Side-chain changes in a nanobody modelled against a PqqD family protein

The target was a PqqD family protein from Actinomycetes, or possibly one domain of it: MYSLSKAITWNDVDDGAVILVHGTGEYLHIDSATCYAVQRLVNGSTLSQLIDELSKRYQEVTPEQLYSDYEDVLRILVGKGILEELQ

The starting nanobody, numbered sequentially along its chain, was: QVQLVESGGGLVQAGGSLRLSCAASGSIFDVVKTGWYRQAPGKQRELVATINSEGTIDYADSVKGRFTISRDNAKNTVYLQMNSLKPEDTAVYYCRHLLLDLSPGGAYWGQGTQVTVSS

Co-folded model of the target and the binder:
């Protein structure tokens, strides 16, 4: 459902990744959990599958809220040109 | 490091109004979603209202029509206008910020502000 954009540079760091977006020159840090989520989705997992796993570890909010949170995160990453949504 | 501070709570008569504020200190970039949650004694914390970066708002059914969430990005402040308050609204209200550079499950939470609605 998603692929990494080819117009970025991805650098792993101790607590996640630092991403340079070539078109804007923006640097972003994302944490290890978001890196894991991106890896799962790029490798073919669905968001529903990812949330089923993550909701066992993240209990501060409901699974429905966690799903909505990740939808919003992914929308922003697509809008920033970090991810591409595959149809 | 971000710290969230809620204010505006207090004691109010049923039918009254309060406005909660959640001010963020520190550098805030790329806010994904902000929300208000509440927890009554002996109950689980529940969602009250959220507003995402696109302005999409979601309310719990129990507060629709009575509560309004809003955001002032220039002030890094989120508000909850609470009208027609009922004793059932008595709780500690927490604000939550989800930032892009943090895990959705690792969002920042405020320390809470008490709202008490007397009958």
């Amino acid at each position: 459902m998603y692929s990494l954009s080819k117009a970025i540079t991805w650098n792993d760091v101790d607590d996640g990744a630092v991403i340079l977006v070539h078109g804007t020159g923006e640097y972003l840090h994302i944490d290890s959990a978001t890196c894991y989520a991106v890896q799962r989705l790029v490798n073919g997992s669905t968001l529903s599958q990812l949330i089923d796993e993550l909701s066992k570890r993240y209990q501060e909010v409901t699974p429905e809220q966690l799903y909505s949170d990740y939808e919003d995160v992914l929308r922003i990453l697509v809008g920033k040109g970090i991810l591409e949504e595959l149809q | 490091q971000v710290q969230l501070v809620e204010s505006g709570g207090g004691l109010v008569q049923a039918g009254g109004s309060l406005r909660l504020s959640c001010a963020a200190s520190g550098s805030i970039f790329d806010v994904v979603k902000t929300g208000w949650y509440r927890q009554a004694p002996g109950k689980q914390r529940e969602l009250v209202a959220t507003i995402n970066s696109e302005g999409t708002i979601d309310y719990a059914d129990s507060v629709k029509g009575r509560f309004t969430i809003s955001r002032d990005n220039a002030k890094n402040t989120v508000y909850l206008q609470m009208n027609s308050l009922k004793p059932e609204d008595t709780a500690v209200y927490y604000c939550r910020h989800l930032l892009l550079d943090l895990s959705p499950g690792g969002a920042y939470w405020g320390q809470g502000t008490q709202v008490t609605v007397s009958s």

All structures and binding outcomes here were computed, and none was checked by experiment.

The first step changed Asn52 to Asp in CDR2 and Leu100 to Met in CDR3, and the modelled interaction got weaker. Asn52 had hydrogen-bonded to the target's Asp72, a bond lost with Asp, perhaps through charge repulsion. Leu100 had lain against the target's Leu28, Ile76, Leu77 and Lys80. Met kept only Ile76 and Leu77, though its backbone bonded to the target's Thr34. The nanobody shifted, breaking the salt bridge from its Asp30 to Lys80. The starting design remained the parent sequence.

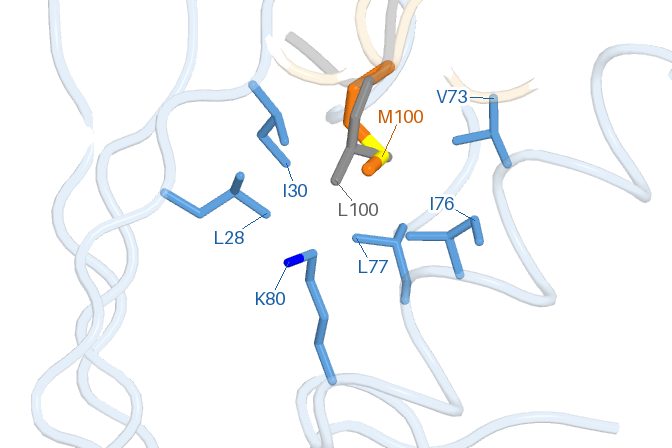
Leu100 to Met near the target's Leu28, Ile76, Leu77 and Lys80, with the old side chain gray, the new one orange and target residues blue. These views use one predicted model apiece and draw its polar contacts as dashes; the text follows the consensus of the predictions, so the two can differ.

Changing Arg96 to Gly and Ser103 to Tyr, both in CDR3, was predicted to destabilize the complex greatly. Arg96 had rested on the target's Val61 and formed a salt bridge with Asp69, neither possible for a glycine. Ser103 had bonded through its backbone to the target's Asp31. The variant could not be placed reliably, so its contacts were unknown.

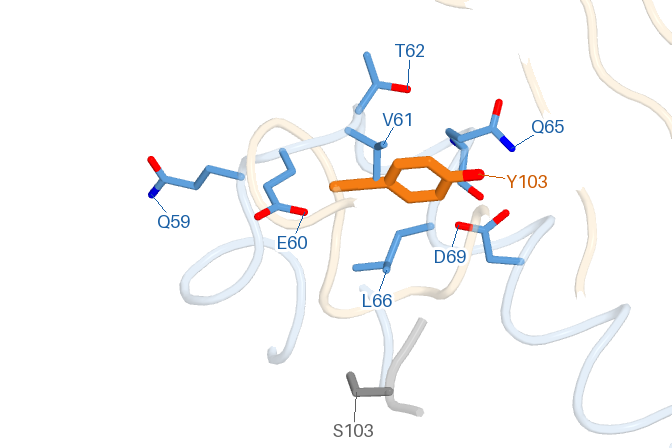
Ser103 to Tyr, overlaid on the parent's pose, with the target's Glu60, Val61 and Leu66.

With Ser53 to Asn in CDR2 and Leu100 to Gly, the modelled interaction became much weaker, and no dependable binding position emerged. Ser53 had only grazed the target's Ile76, so the likelier cause was removing the leucine that covered the hydrophobic patch around Ile76 and Leu77.

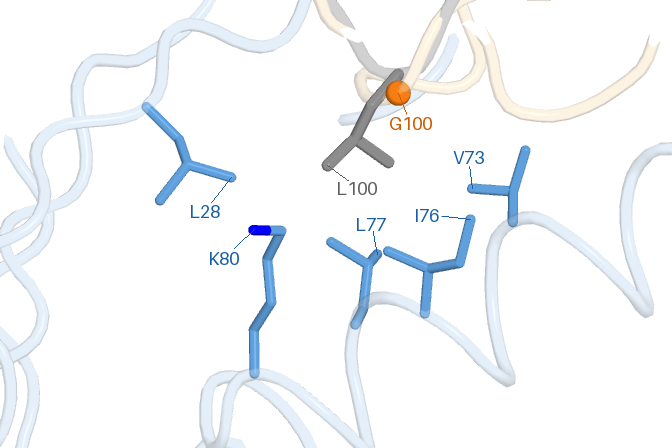
Leu100 to Gly, overlaid on the parent's pose, with the target's Leu28, Ile76 and Leu77.

Val31 to Phe in CDR1, paired with Ser103 to Asn, also brought a large predicted destabilization. The binder's Val31 had been marginal to the target's Ile76, and Ser103 had bonded through its backbone. Both replacements added bulk, but with the placement uncertain, crowding was only a possibility.

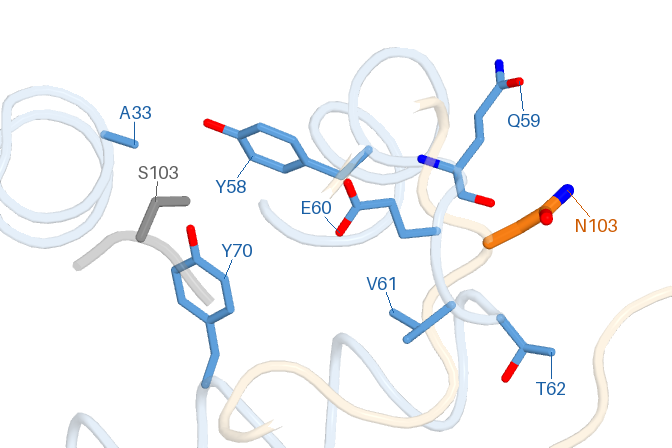
Ser103 to Asn, overlaid on the parent's pose, with the target's Ala33, Tyr58 and Tyr70.

The next step combined Glu54 to Ala in CDR2 with Leu102 to Ser in CDR3, and the modelled interaction got stronger. Ala54 gave up a salt bridge to the target's Arg75, while Ser102, like the leucine, only brushed the target's Asp31 and Thr34. These contacts did not explain the gain, but the bridge was evidently dispensable. This variant became the parent sequence.

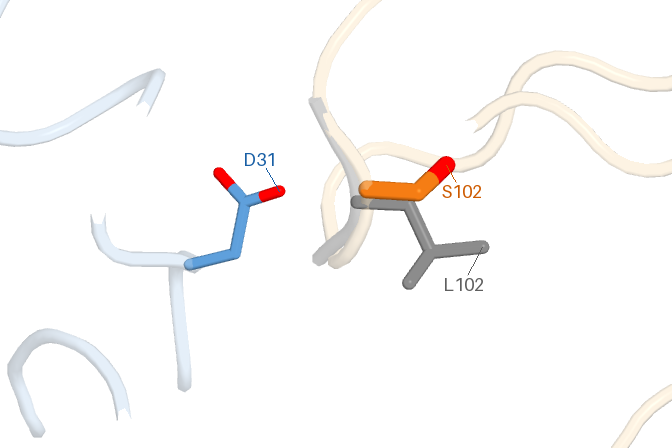
Leu102 to Ser beside the target's Asp31.

Three CDR3 changes, Arg96 to Gln, Ser102 to Gly and Gly105 to Asp, were together predicted to destabilize the complex severely. No trustworthy arrangement was found. Neutral Gln could not reproduce the salt bridge to the target's Asp69, and Asp105 added negative charge where glycine had skimmed the target's Tyr58 and Glu60.

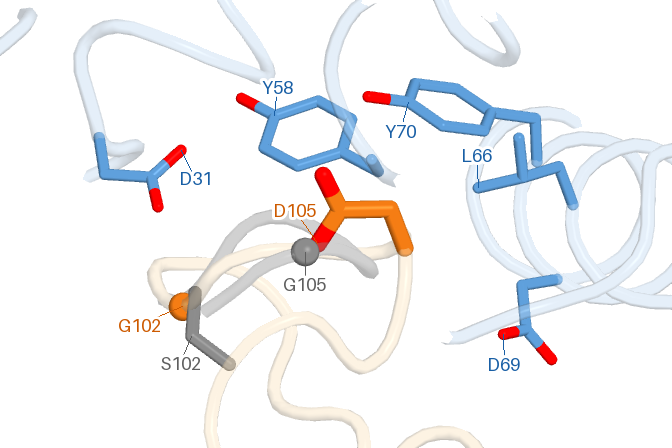
Gly105 to Asp and Ser102 to Gly, with the target's Asp31, Tyr58 and Asp69.

Ser102 to Lys with Gly105 to Asp left the modelled interaction far weaker. Lys102 reached the target's Tyr58, but Asp105 found no lasting partner. The nanobody moved, pulling its Leu47 off the target's Gln65 and its Asn52 off Asp72. An acidic residue at 105 may have been poorly suited to this acidic surface.

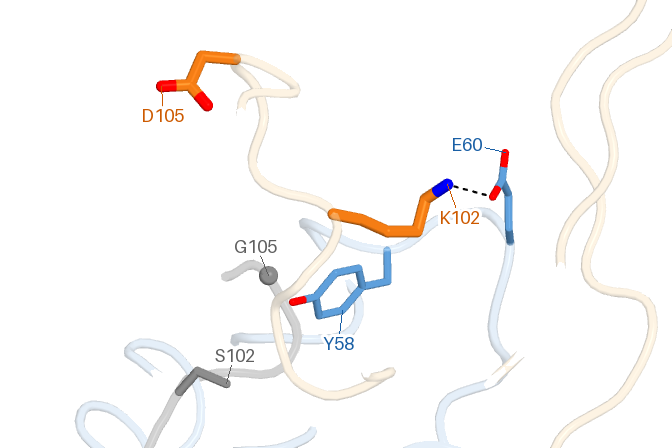
Ser102 to Lys and Gly105 to Asp near the target's Tyr58 and Glu60, with the parent overlaid on the new pose.

A large predicted destabilization followed Lys33 to Glu in CDR1, Ser103 to Ile and Gly105 to Thr. Lys33 had bonded to the target's Ser68 and formed salt bridges with Asp69 and Asp72, which a glutamate would be expected to repel. Ile also lacked the hydroxyl that Ser103 could offer the target's Asp31. The variant's position was unresolved.

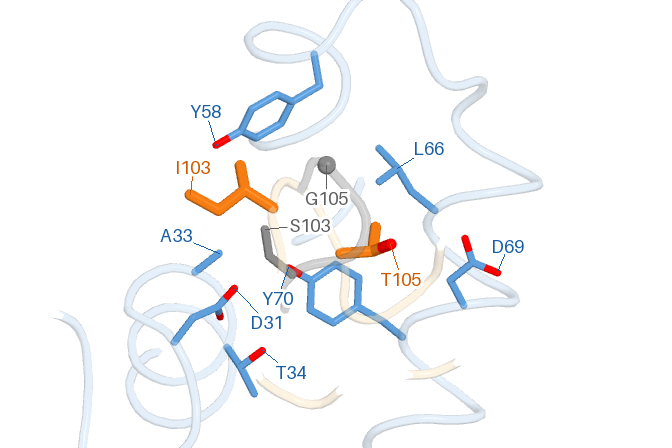
Ser103 to Ile and Gly105 to Thr, with the target's Asp31, Ala33 and Tyr58.

When Asp101 was changed to Glu and Ser103 to Gly in CDR3, the modelled interaction became much stronger. Position 101 exchanged its contacts with the target's His29 for a backbone-to-backbone hydrogen bond with Asp31, on a target strand. Gly103 kept little of the serine's contact with the target's Asp31 and Ala33, but the binder's Pro104 gained packing against the target's Val73. Glycine may have let the loop settle closer, although neither change was tested alone. Both passed into the parent sequence.

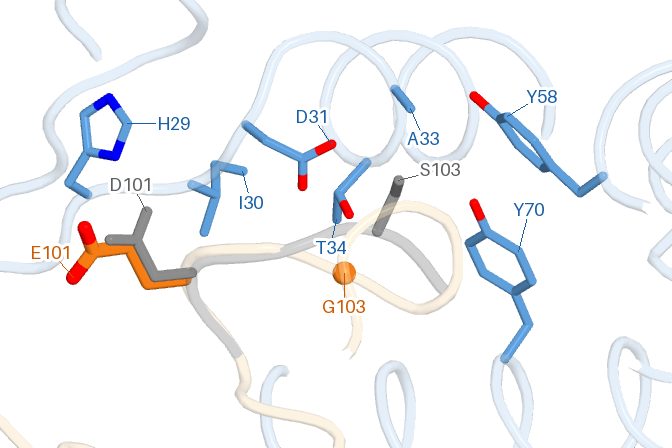
Ser103 to Gly and Asp101 to Glu, with the target's His29, Asp31 and Ala33.

Ala54 to Trp, Arg96 to His and Ser102 to His were jointly predicted to destabilize the complex substantially. Trp54 spread over the target's Asp72, Arg75 and Ile76, but the binder's Asn52 lost its packing on Asp72, and His102 stayed peripheral. The shorter, mostly neutral His96 scarcely reached the target's Asp69, a loss that may have outweighed the new aromatic contact.

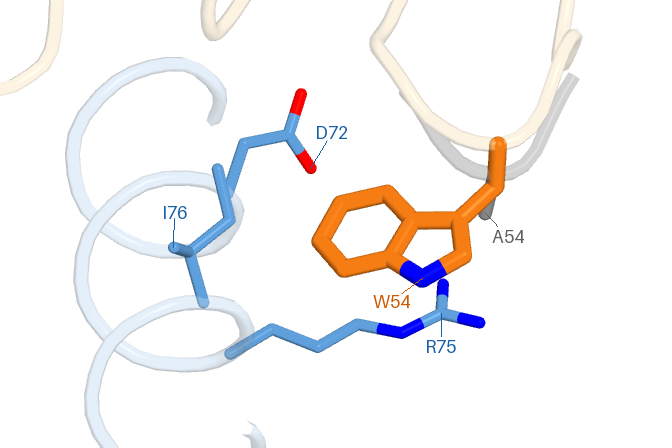
Ala54 to Trp against the target's Asp72, Arg75 and Ile76.

The modelled interaction weakened sharply with Asp30 to Glu in CDR1 and Ser102 to Pro. Glu30 kept the salt bridge to the target's Lys80, and Pro102 gained contact with the target's His29, Ile30 and Asp31. However, the binder's Leu100 left Leu28 and Ile76, and its Glu101 lost the backbone bond, suggesting that the rigid proline distorted the loop.

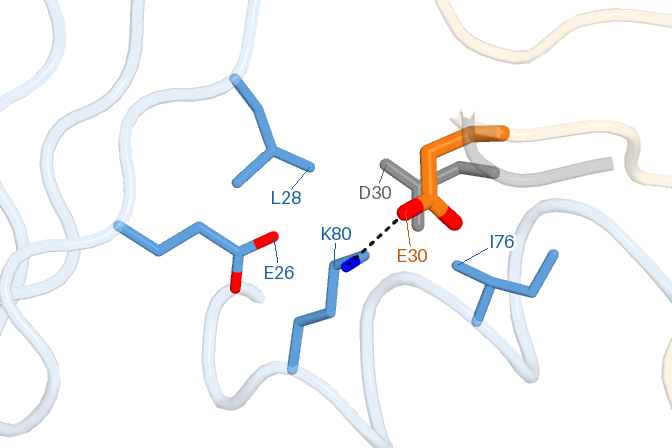
Asp30 to Glu, with the target's Glu26, Leu28 and Lys80.

Asn52 to Asp, together with a return of Gly103 to Ser, was predicted to destabilize the complex heavily, and left its geometry uncertain. Asp52 again replaced a hydrogen-bond donor with a negative charge beside the target's Asp72. Serine had been tolerated at 103 earlier, but restoring it may have undone the improved fit of CDR3.

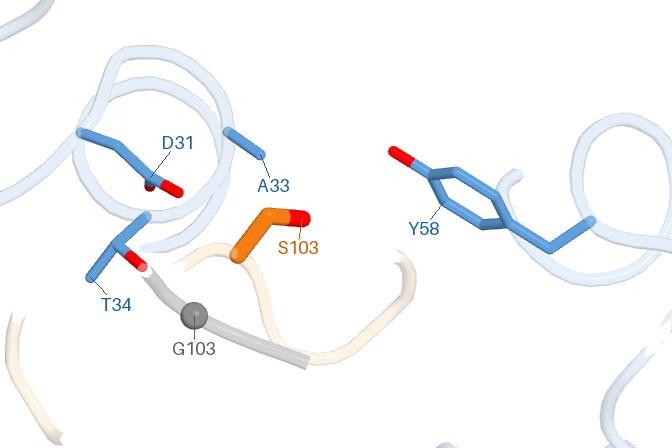
Gly103 to Ser, with the target's Asp31, Ala33 and Thr34.

Changing Thr50 to Val in CDR2 and Arg96 to Gln made the modelled interaction much weaker. Position 50 had no persistent contact before or after. Gln96 lost both the target's Asp69 and Val61, and the binder's framework Tyr37 also came off Val61, pointing to the arginine as the more probable cause.

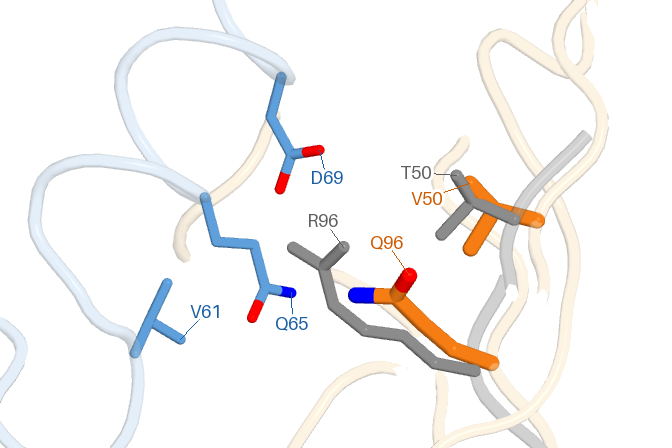
Arg96 to Gln and Thr50 to Val, with the target's Val61, Gln65 and Asp69.

Ser53 to Lys and Glu101 to Pro produced a steep fall in predicted stability. Pro101 kept the backbone bond to the target's Asp31, packed against His29 and Ile30, and added a backbone bond to Thr34. Lys53 traded a hydrogen bond with the target's Arg75 for contact with Ile76. Positive charge near Arg75 may have been costly, but the contacts did not account for so large a loss.

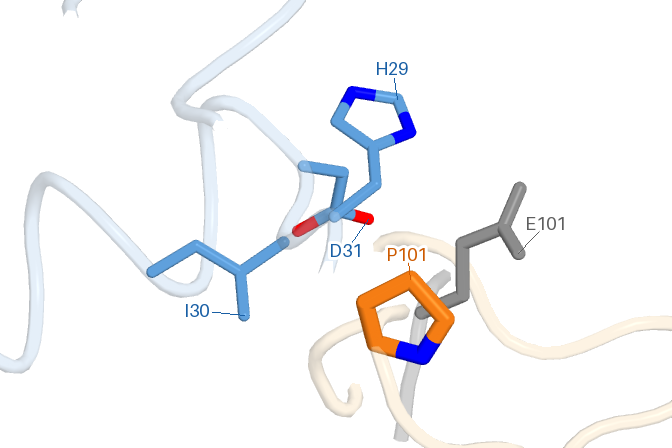
Glu101 to Pro beside the target's His29, Ile30 and Asp31.

With Leu98 to His and Gly103 to Phe in CDR3, the modelled interaction was far weaker and no credible placement appeared. Leu98 had packed against the target's Asp69, and Gly103 had sat at the edge of the target's Asp31 and Thr34. Like the other variants with a residue larger than serine at 103, this one may have lacked room.

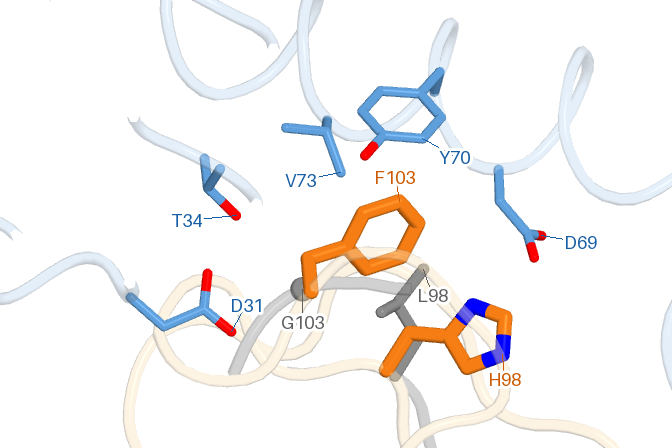
Gly103 to Phe and Leu98 to His, with the target's Asp31, Thr34 and Asp69.

Lys33 to Ala with Leu100 to Phe was predicted to destabilize the complex greatly, leaving the binding mode undefined. Alanine removed the charge that had paired with the target's Asp69 and Asp72. Phenylalanine, though hydrophobic, may have fitted around the target's Ile76 and Leu77 less well than leucine.

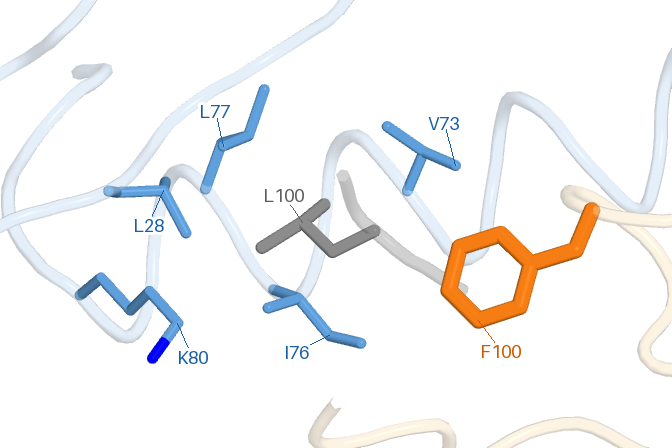
Leu100 to Phe, overlaid on the parent's pose, with the target's Leu28, Ile76 and Leu77.

Phe29 to Ser and Thr34 to Val in CDR1, along with Gly105 to Pro, strengthened the modelled interaction. Neither CDR1 position held a steady contact before or after. Pro105 packed against the target's Ala33 and Tyr58, where glycine had offered almost nothing, although the binder's Leu100 lost the target's Leu28. The proline ring plausibly added nonpolar contact and stiffened the loop, but indirect effects from CDR1 could not be excluded. All three changes joined the parent sequence.

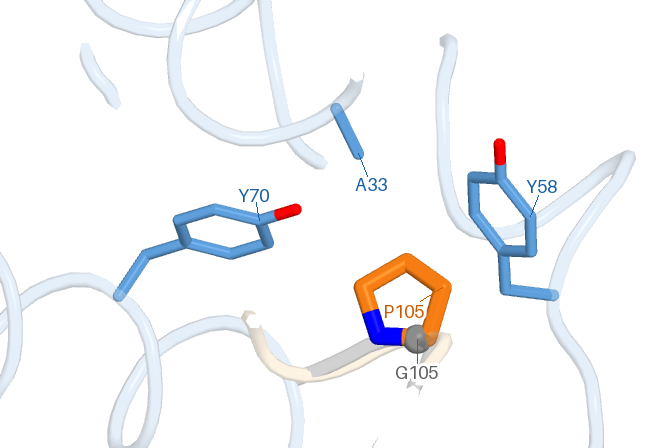
Gly105 to Pro, with the target's Ala33, Tyr58 and Tyr70.

Predicted stability dropped sharply after Val32 to Ala in CDR1, Leu100 to Phe and Ser102 to Thr. Val32 had packed against the target's Asp72, Val73 and Ile76, next to the patch covered by Leu100, whereas Ser102 was peripheral. Altering both hydrophobic residues probably spoiled the fit, though the complex was too uncertain to show it.

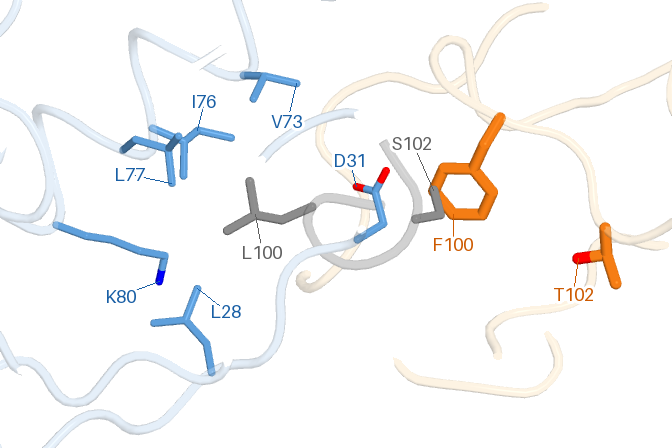
Leu100 to Phe and Ser102 to Thr, overlaid on the parent's pose, with the target's Asp31, Ile76 and Leu77.

Val31 to Tyr and Val32 to Asn made the modelled interaction much weaker, without a reliable placement. Val31 had made only glancing contact with the target's Ile76, but Asn32 put a polar amide where valine had met the target's Val73 and Ile76, probably an unsuitable exchange.

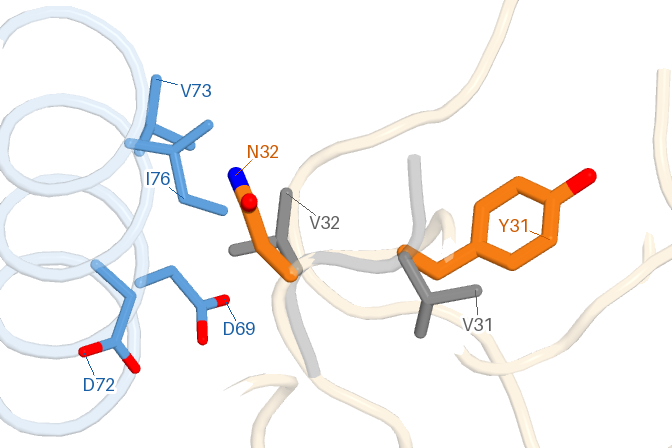
Val32 to Asn and Val31 to Tyr, overlaid on the parent's pose, with the target's Asp72, Val73 and Ile76.

The best design carried Phe29 to Ser, Thr34 to Val, Glu54 to Ala, Asp101 to Glu, Leu102 to Ser, Ser103 to Gly and Gly105 to Pro. Its interface was modelled with confidence, and its predicted interaction was much stronger than at the start.

Its sequence was: QVQLVESGGGLVQAGGSLRLSCAASGSISDVVKVGWYRQAPGKQRELVATINSAGTIDYADSVKGRFTISRDNAKNTVYLQMNSLKPEDTAVYYCRHLLLESGPPGAYWGQGTQVTVSS

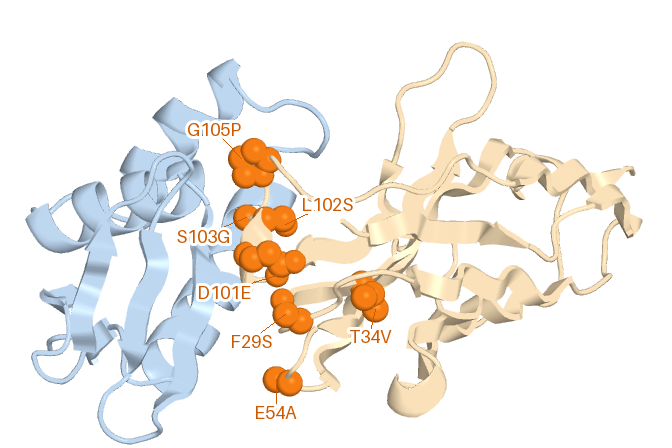
The final complex, with the target pale blue, the nanobody pale orange and side chains that differ from the start as orange spheres.

Because changes always came in groups, each positional preference remained an inference. The predictions favored long, positive side chains, Lys33 and Arg96, against the target's Asp69 and Asp72, with neutral Asn52 bonding to Asp72. They favored aliphatic Val32 and Leu100 on the target's Val73, Ile76 and Leu77. In CDR3, they favored backbone bonds from Glu101 and Gly103 to the target's Asp31, followed by Pro104 and Pro105 packing on the target's Tyr70, Val73, Ala33 and Tyr58. Asp30 paired with the target's Lys80 and Leu98 rested on Asp69, while framework Tyr37, Leu47 and Trp109 covered the target's Glu60, Val61 and Gln65.

The predictions argued against losing the positive charge at 33 or 96, placing an acid at 52 or 105, replacing Val32 or Leu100, and adding bulk at 103. Extra contacts from Trp54, Pro101 or Pro102 did not rescue variants that had lost established ones.